A nanobody against a head-tail adaptor protein from Endozoicomonadaceae

A phenylalanine on a helix is the landmark of this site on the head-tail adaptor protein from Endozoicomonadaceae. Beside the helix, strands present tryptophan, isoleucine and leucine side chains alongside a glutamate and a lysine. The binder is a 116-residue nanobody. All structures and effects on binding described here come from computational modelling, and none is measured.

Target sequence: MNPGRLRHRITLQRFTKARNDFGEVIEEWEELGKCWAEVKPVNGKETFVAQQFVAQSTHEVWMRFRKDIKASDRVIDHHGNVLEIKTPIDIGGRGRQLKLLCRQVGF

Starting nanobody: QVQLQESGGGLVQAGGSLRLSCAASGNILNVKAMGWYRQAPGKEREFVAGILLDYTNYADSVKGRFTISRDNAKNTVYLQMNSLKPEDTAVYYCAAMDFYTNELYWGQGTQVTVSS

Co-folded model of the target and the binder:
């Protein structure tokens, strides 16, 4: 991966349930952090076939590898759009590049 | 590039079983998804089953009868087809996707014929 292509600032978030000081269950998206990434739409020629392997992916997000990202986490992209992470993939299998298959919420 | 070789097709009686294999070779480091499509005469190619890492997905028409699995050491995907029906008659194509390039590769196909 060419690091110069990681030019989009994204926010990673996780849905959590916690109890507040009053015993109430609070459900919220907590920030996991911000990082540099490349956010791009899925190639239109391959959209239908790729969607059958991974349910309706609309975007892919390329970033430096990290082990803690799970399916069901989400990306807030550089335009403020919400991208639900369907599948994190270790490209090359060496813990260097992470590709996130994402679906944009609301479209 | 990626080469896919299917095997295991043939003629089988309704209610019978058949196991298809698809071996992948070439530049397969980032081939993270493999699966099966089928095409009956006069119909469009349709999805049958796919595997991406540990996730599987099936067409509704084959759920409960077909099982996809992958042997990563052999770079091979299998389709176990049980309780076969004449409607399952088709050429079955292996497909693979390289997740670095987003390229999709197809095998040559193997004929499955289910007789009444």
């Amino acid at each position: 991966m060419n690091p110069g292509r990681l030019r989009h600032r994204i926010t990673l978030q996780r849905f959590t349930k916690a109890r507040n000081d009053f015993g109430e269950v609070i459900e919220e998206w907590e920030e996991l952090g911000k990082c540099w990434a490349e956010v791009k739409p899925v190639n239109g020629k391959e959209t239908f076939v790729a969607q059958q392997f991974v349910a309706q992916s609309t975007h892919e997000v390329w970033m430096r590898f990290r082990k803690d990202i799970k399916a069901s986490d989400r990306v807030i992209d550089h335009h403020g759009n919400v991208l639900e992470i369907k599948t994190p993939i270790d490209i090359g299998g060496r813990g260097r590049q992470l590709k996130l298959l994402c679906r944009q919420v609301g479209f | 590039q990626v080469q896919l070789q299917e095997s295991g097709g043939g003629l089988v009686q309704a209610g019978g079983s058949l196991r298809l294999s698809c071996a992948a070779s070439g530049n397969i480091l980032n081939v993270k998804a493999m699966g099966w499509y089928r095409q009956a005469p006069g119909k469009e190619r349709e999805f049958v089953a796919g595997i991406l890492l540990d996730y599987t997905n099936y067409a509704d028409s084959v759920k409960g009868r077909f099982t996809i699995s992958r042997d990563n050491a052999k770079n091979t995907v299998y389709l176990q087809m049980n309780s076969l029906k004449p409607e399952d008659t088709a050429v079955y194509y292996c497909a693979a996707m390289d997740f670095y390039t987003n390229e999709l590769y197809w095998g040559q196909g193997t004929q499955v014929t289910v007789s009444s």

Numbering runs sequentially along each chain, without an antibody numbering scheme. In the starting model, the binder's CDR1 reaches target Ile89, Gly92 and the landmark Phe53, while CDR2 and the framework meet the helix around target Gln52. CDR3 touches both the helix and the strands. Replacements are always in the binder, and each trial is made from and compared with the reference, meaning the best design so far.

Trial 1, Phe99Met + Asn102Leu, underperforms the starting design in silico. In the reference, these CDR3 residues both engage the strands: Phe99 rests on target Ile89 and Leu101, with a backbone hydrogen bond to target Lys99, and Asn102 hydrogen bonds to target Glu60 and Lys99. The variant cannot be placed with confidence. Leucine has no polar group for that charged pair, and methionine lacks the rigid ring, so either could be responsible.

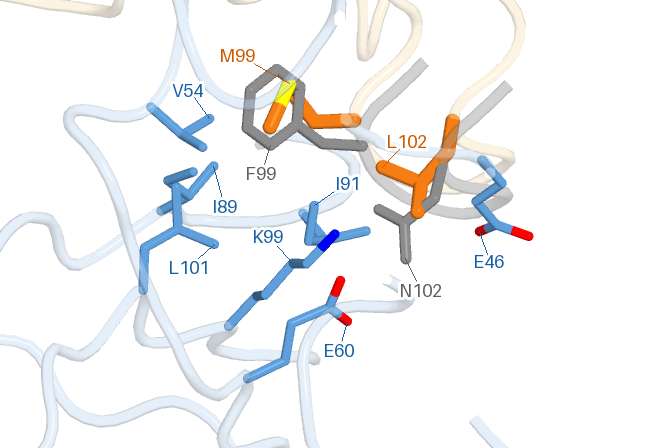
Phe99Met + Asn102Leu near target Glu60, Ile89, Lys99 and Leu101, with old side chains in gray, new ones in orange and target residues in blue. Only one of the repeated predictions is pictured each time, with dashes for its possible hydrogen bonds; a bond that most other predictions lack is treated as absent in the text.

Trial 2, Ala33Arg + Tyr55Trp, underperforms by a wide margin in silico. Ala33 in CDR1 sits against target Phe53, whereas Tyr55 in CDR2 only grazes target Ala71 and Thr87. No reliable pose emerges. A long, charged arginine may not fit where a methyl group meets the ring, though the tryptophan could also contribute.

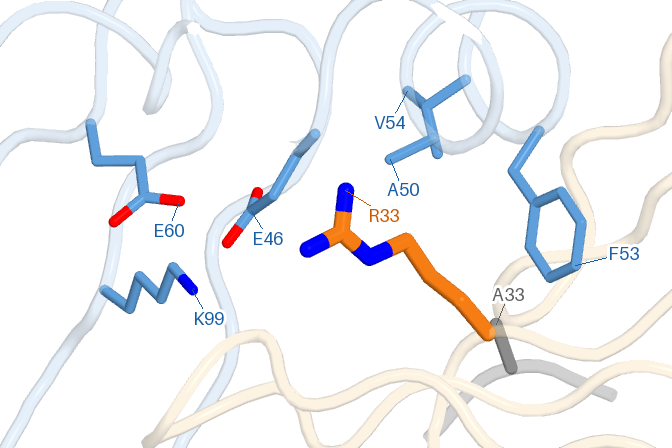
Ala33Arg beside target Ala50, Phe53 and Val54.

Trial 3 combines Leu52Phe + Tyr55Trp + Asn102Tyr and heavily underperforms in silico. Leu52 in CDR2 originally leans on target Val54, and Asn102 bonds to the target's glutamate and lysine. With larger aromatic side chains at all three positions, the model finds no convincing arrangement. Crowding is a plausible cause.

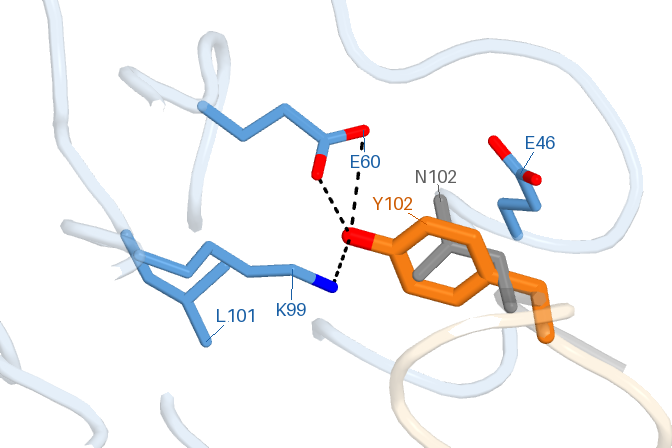
Asn102Tyr with target Glu46, Glu60, Lys99 and Leu101.

Trial 4, Asn30Ser + Tyr100Leu + Glu103Lys, performs about level with the reference in silico. Leu100 covers target Trp62 and Ile91 as the tyrosine does, suggesting that nonpolar surface is what this patch needs. Ser30 gives up the hydrogen bond to the backbone of target Gly92, and position 103 makes no lasting contact in either form. Elsewhere, gains such as a bond from binder Lys32 to the backbone of target Asp90 may offset lost packing by binder Leu29 and Phe99. The starting design stays the reference.

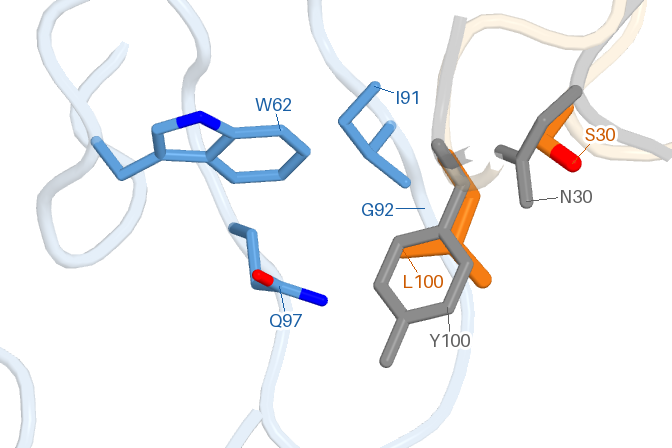
Tyr100Leu and Asn30Ser near target Trp62, Ile91 and Gly92.

In trial 5, Gly35Leu + Tyr55Ser + Tyr100Trp underperforms severely in silico. Gly35 in CDR1 lies just within reach of target Phe53, so a leucine there may obstruct the helix. Tryptophan also adds bulk over target Trp62 and Ile91, while serine removes the lightly touching ring at 55. The pose is too uncertain to separate these effects.

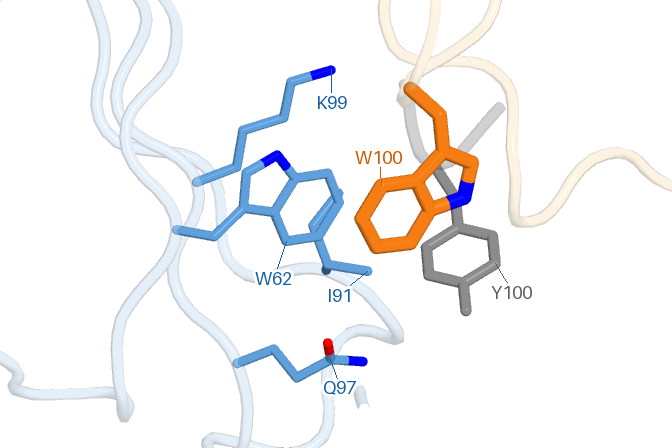
Tyr100Trp, laid onto the reference pose, beside target Trp62 and Ile91.

Trial 6, Gly35Leu + Gly50Leu + Asn102Glu, also underperforms greatly in silico. Both glycines, the second in CDR2, skirt target Phe53, and leucines may fill space that the ring needs. Glu102 would bring a negative charge close to target Glu60. These remain inferences, since the variant has no dependable pose.

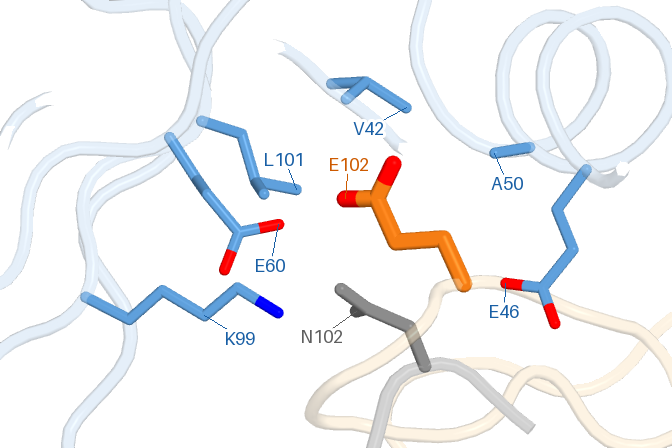
Asn102Glu, laid onto the reference pose, near target Glu46, Glu60 and Lys99.

For trial 7, Met97Trp + Tyr100Val + Asn102Asp, the result is marked underperformance in silico, with no settled pose. All three positions lie in CDR3. Tryptophan is much bulkier than the methionine resting on target Ala50, and valine may be too short to span target Trp62 and Ile91. Aspartate keeps the shape of asparagine but cannot donate a side-chain hydrogen bond to target Glu60.

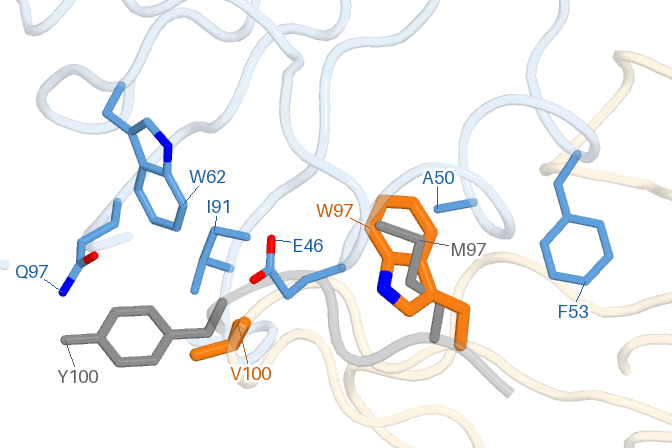
Met97Trp and Tyr100Val with target Ala50, Phe53, Trp62 and Ile91.

Trial 8, Gly35Arg + Phe99His, strongly underperforms in silico. Arginine introduces bulk and charge at the glycine next to target Phe53, and histidine offers a smaller, more polar ring to target Ile89 and Leu101. Either mismatch could explain why the model cannot position this variant confidently.

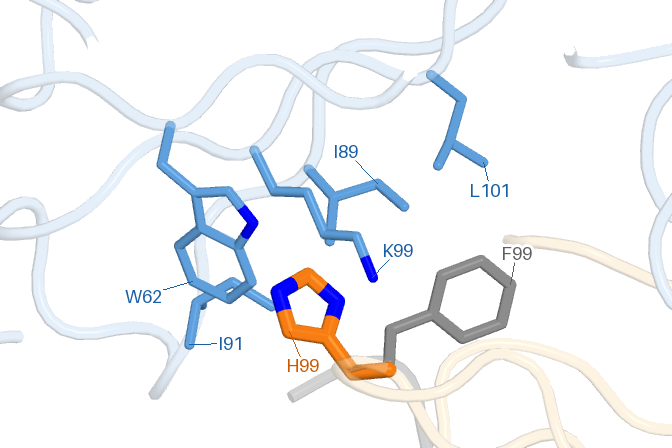
Phe99His, laid onto the reference pose, near target Ile89, Lys99 and Leu101.

Trial 9, Gly50Ser + Leu104Gln, outperforms the reference in silico. Gln104 in CDR3 keeps the leucine's packing against target Val49, while Ser50 has no persistent contact where glycine brushed target Phe53. Binder Lys32 gains a hydrogen bond to the backbone of target Asp90, and binder Asn57 loses its bond to the backbone of target Gln52. This exchange does not clearly explain the gain. Both replacements enter the new reference.

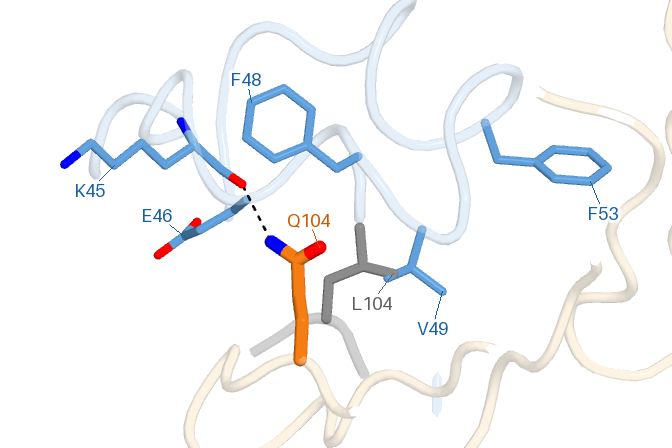
Leu104Gln beside target Phe48, Val49 and Phe53.

Trial 10, Leu52Pro + Asn57Gly + Phe99Ile, falls far short in silico. In this reference, Leu52 and Asn57 touch the target only lightly, but Phe99 packs against target Val54, Ile89 and Lys99. Proline and glycine could alter the shape of CDR2, and branched isoleucine may not reproduce the ring's reach. No trustworthy pose is available to tell which matters.

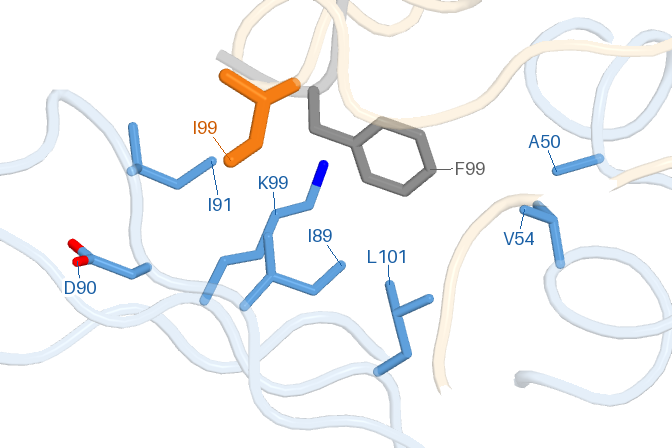
Phe99Ile, laid onto the reference pose, among target Val54, Ile89, Lys99 and Leu101.

With trial 11, Ser50Thr + Tyr55Arg + Ala95Ile, the variant outperforms the reference in silico. Thr50 packs against target Phe53, which the serine does not. Arg55 hydrogen bonds to target Thr87, where tyrosine simply rests against it. Ile95 in CDR3 retains the alanine's contact with target Val49 and offers more nonpolar surface. Each could help, and all three are carried forward.

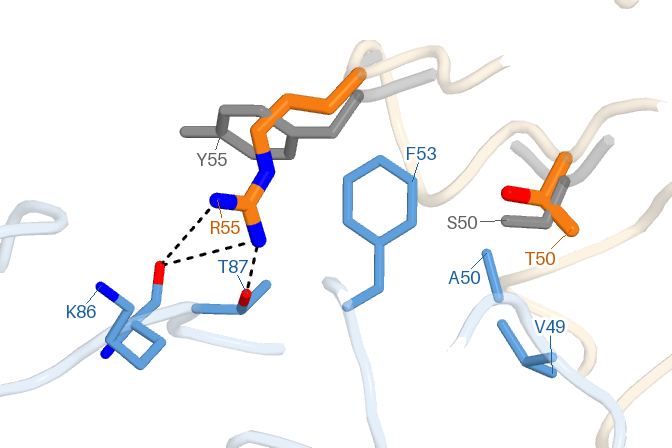
Tyr55Arg and Ser50Thr with target Val49, Phe53, Lys86 and Thr87.

Trial 12, Leu52Ser + Leu53Ser, underperforms substantially in silico and yields no confident placement. These CDR2 leucines make only glancing contacts, Leu52 with target Phe53 and Thr87, and Leu53 with target Thr87, Pro88 and Ile89. Such light contacts hardly account for the loss. The leucines may instead support the loop or shelter nearby nonpolar surface.

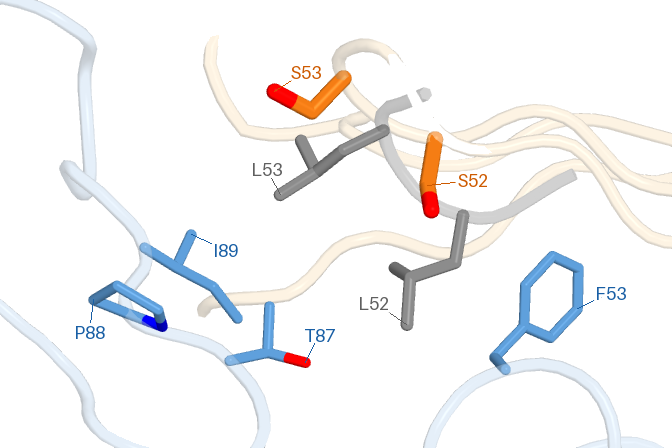
Leu52Ser + Leu53Ser near target Phe53, Thr87, Pro88 and Ile89.

Trial 13, Ile28Thr + Thr50Gly + Asn57Ser, outperforms the reference in silico. Position 28 in CDR1 has no steady contact before or after. Restoring Gly50 reduces its contact with target Phe53 to a light touch, while Ser57 packs on that ring, in place of an asparagine that grazes target Gln52. Smaller side chains may let the ring settle against CDR2, and the packing by Thr50 appears dispensable. This variant becomes the reference.

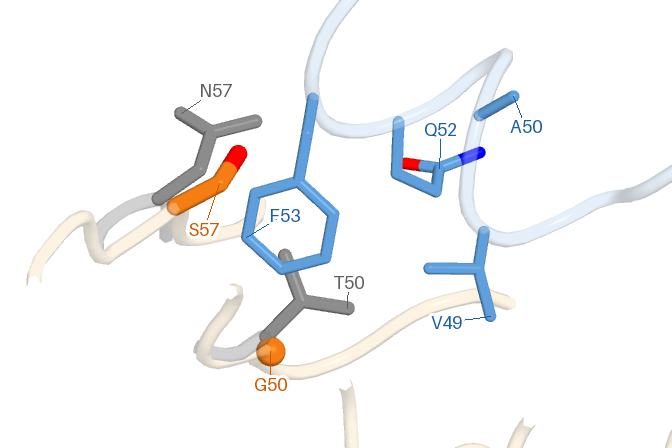
Asn57Ser and Thr50Gly around target Gln52 and Phe53.

Trial 14, Leu52Val + Tyr100Gln + Gln104Met, underperforms sharply in silico. Gln100 keeps target Ile91 but loses Trp62, which both tyrosine and leucine cover. Val52 touches target Val54 as well as Phe53, and Met104 meets target Val49 instead of Thr47 and Phe48. The pose shifts: binder Ala33, Phe47 and Ile95 gain contact with target Phe53, but binder Ser57 leaves it and Lys32 loses its bond to target Asp90. Extra packing around the ring does not appear to compensate.

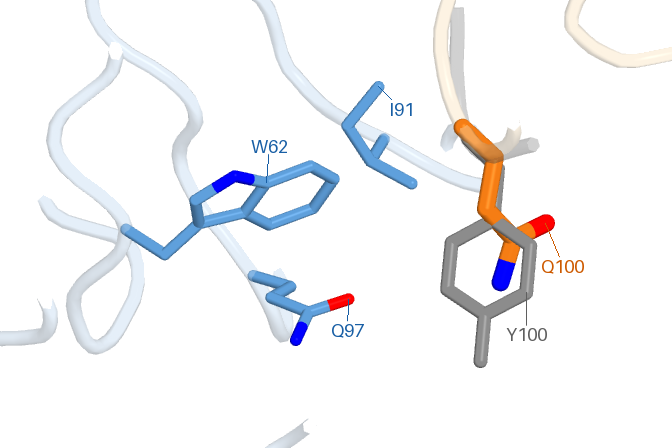
Tyr100Gln beside target Trp62, Ile91 and Gln97.

In trial 15, Gly50Ala + Ile95Lys + Asn102Lys underperforms by a large margin in silico. Ala50 packs on target Phe53, and Lys95 lies against target Val49 where isoleucine meets Phe48. Lys102 forms salt bridges with target Glu46 and Glu60 but lacks the asparagine's bond to target Lys99. Placing a charge against the nonpolar helix face, or another near that lysine, may cost more than the salt bridges return.

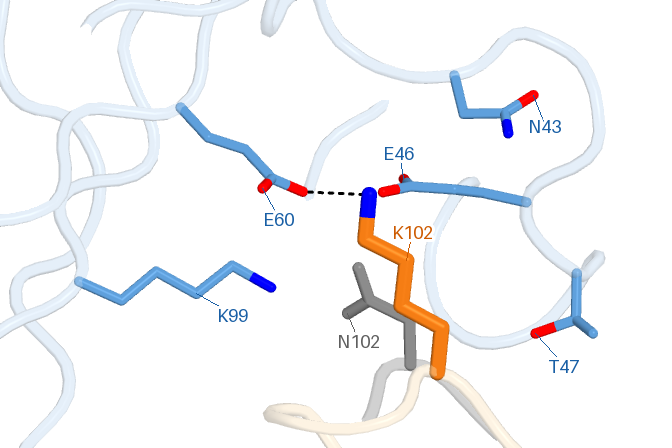
Asn102Lys with target Glu46, Glu60 and Lys99.

Trial 16, Asn30Tyr + Gly50Tyr + Met97His, greatly underperforms in silico. Tyr30 keeps contact with target Ile91 but loses the hydrogen bond to the Gly92 backbone. His97 only skims target Phe53 and Val54, whereas methionine packs on Thr47 and Val49. Tyr50 meets target Phe53 as the pose shifts and binder Leu52 and Ser57 lose that ring, suggesting that the tyrosine displaces them. Binder Leu29 also leaves target Gly92.

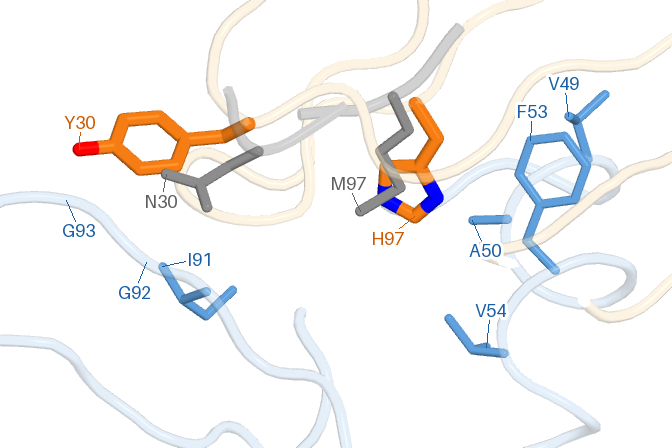
Asn30Tyr and Met97His near target Val49, Phe53, Ile91 and Gly92.

Trial 17, Gly50Ser + Leu52Lys + Asn102Gly, badly underperforms in silico, and its pose is unresolved. Ser50 appears in an earlier reference, so the other replacements are likelier causes. Lysine puts a charge where leucine packs on target Phe53, and glycine removes the side chain that bonds to target Glu60 and Lys99.

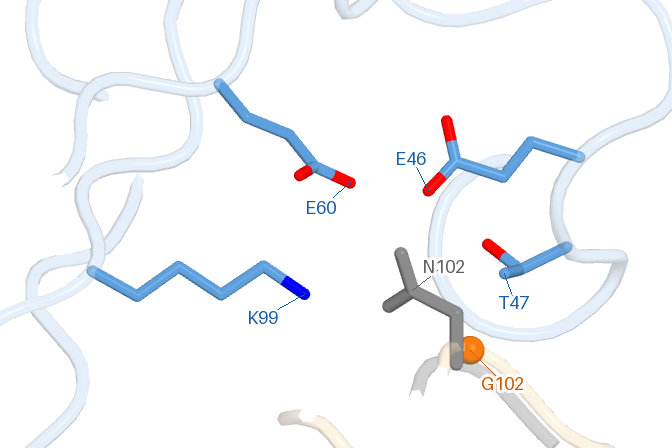
Asn102Gly, laid onto the reference pose, near target Glu60 and Lys99.

Trial 18, Lys32Asn + Arg55Ser, underperforms the reference in silico. Asn32 barely reaches target Ile89 and lacks the lysine's bond to the Asp90 backbone, while Ser55 loses the arginine's bond to target Thr87. Both new side chains seem too short to reach the strand well. Binder Ala33, Phe99 and Gln104 gain some packing, apparently too little to make up the difference.

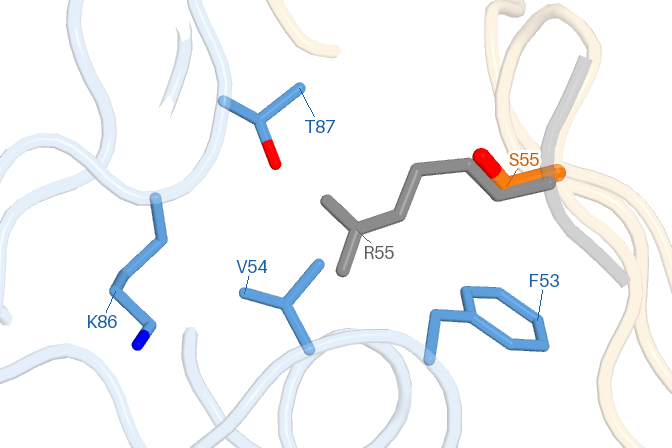
Arg55Ser with target Lys86 and Thr87.

Trial 19, Asn30Ser + Leu52Ile + Arg55Tyr, underperforms heavily in silico. Ser30 loses the hydrogen bond to target Gly92 and only brushes Ile91, while Tyr55 rests on target Thr87 without bonding to it. Ile52 keeps target Phe53 and adds Val54. Ser30 and Tyr55 are each tolerated in earlier designs, so the loss may reflect their combination or the different branching of isoleucine.

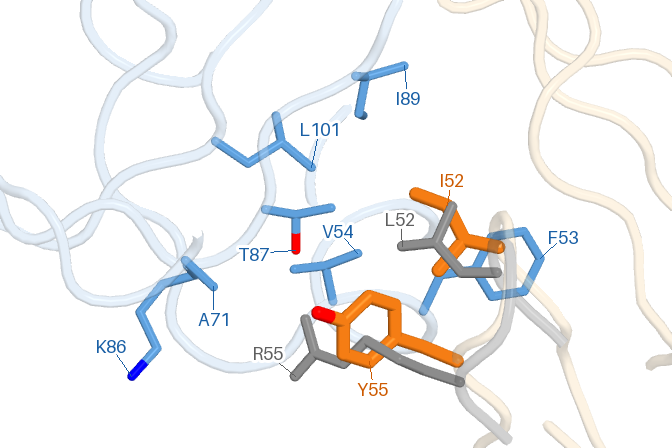
Arg55Tyr and Leu52Ile near target Phe53, Val54 and Thr87.

The best design overall comes from trial 13 and differs from the start by Ile28Thr + Tyr55Arg + Asn57Ser + Ala95Ile + Leu104Gln. It far outperforms the starting design in silico, and its predicted interface carries moderate confidence.

Final nanobody: QVQLQESGGGLVQAGGSLRLSCAASGNTLNVKAMGWYRQAPGKEREFVAGILLDRTSYADSVKGRFTISRDNAKNTVYLQMNSLKPEDTAVYYCIAMDFYTNEQYWGQGTQVTVSS

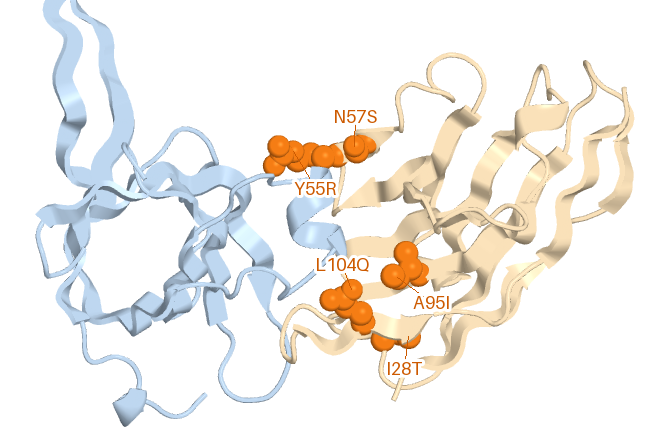
The final complex, with the target in pale blue, the binder in pale orange and side chains that differ from the start as orange spheres.

Because every trial combines replacements, the preferences at individual positions are inferences. Along the target's helix, the predictions favor a close fit around Phe53, made by binder Leu52 and a small Ser57, with glycine at 35 and a small residue at 50. Binder Ile95, Met97 and Gln104 cover target Thr47, Phe48 and Val49, helped by Ala33 and the framework's Tyr37. Every variant that replaces Leu52 underperforms, even with valine or isoleucine.

On the strands, the predictions favor Phe99 against target Ile89, a sizeable nonpolar side chain such as tyrosine or leucine at 100 over target Trp62 and Ile91, and a neutral Asn102 that can both donate to target Glu60 and accept from target Lys99. Long Lys32 and Arg55 side chains reach the target's Asp90 backbone and Thr87, while Asn30 bonds to the backbone of target Gly92. They disfavor bulk at binder positions 33, 35 and 50, new charges against the helix face, shortening Lys32 and Arg55 together, and giving up Asn102, even for a salt bridge.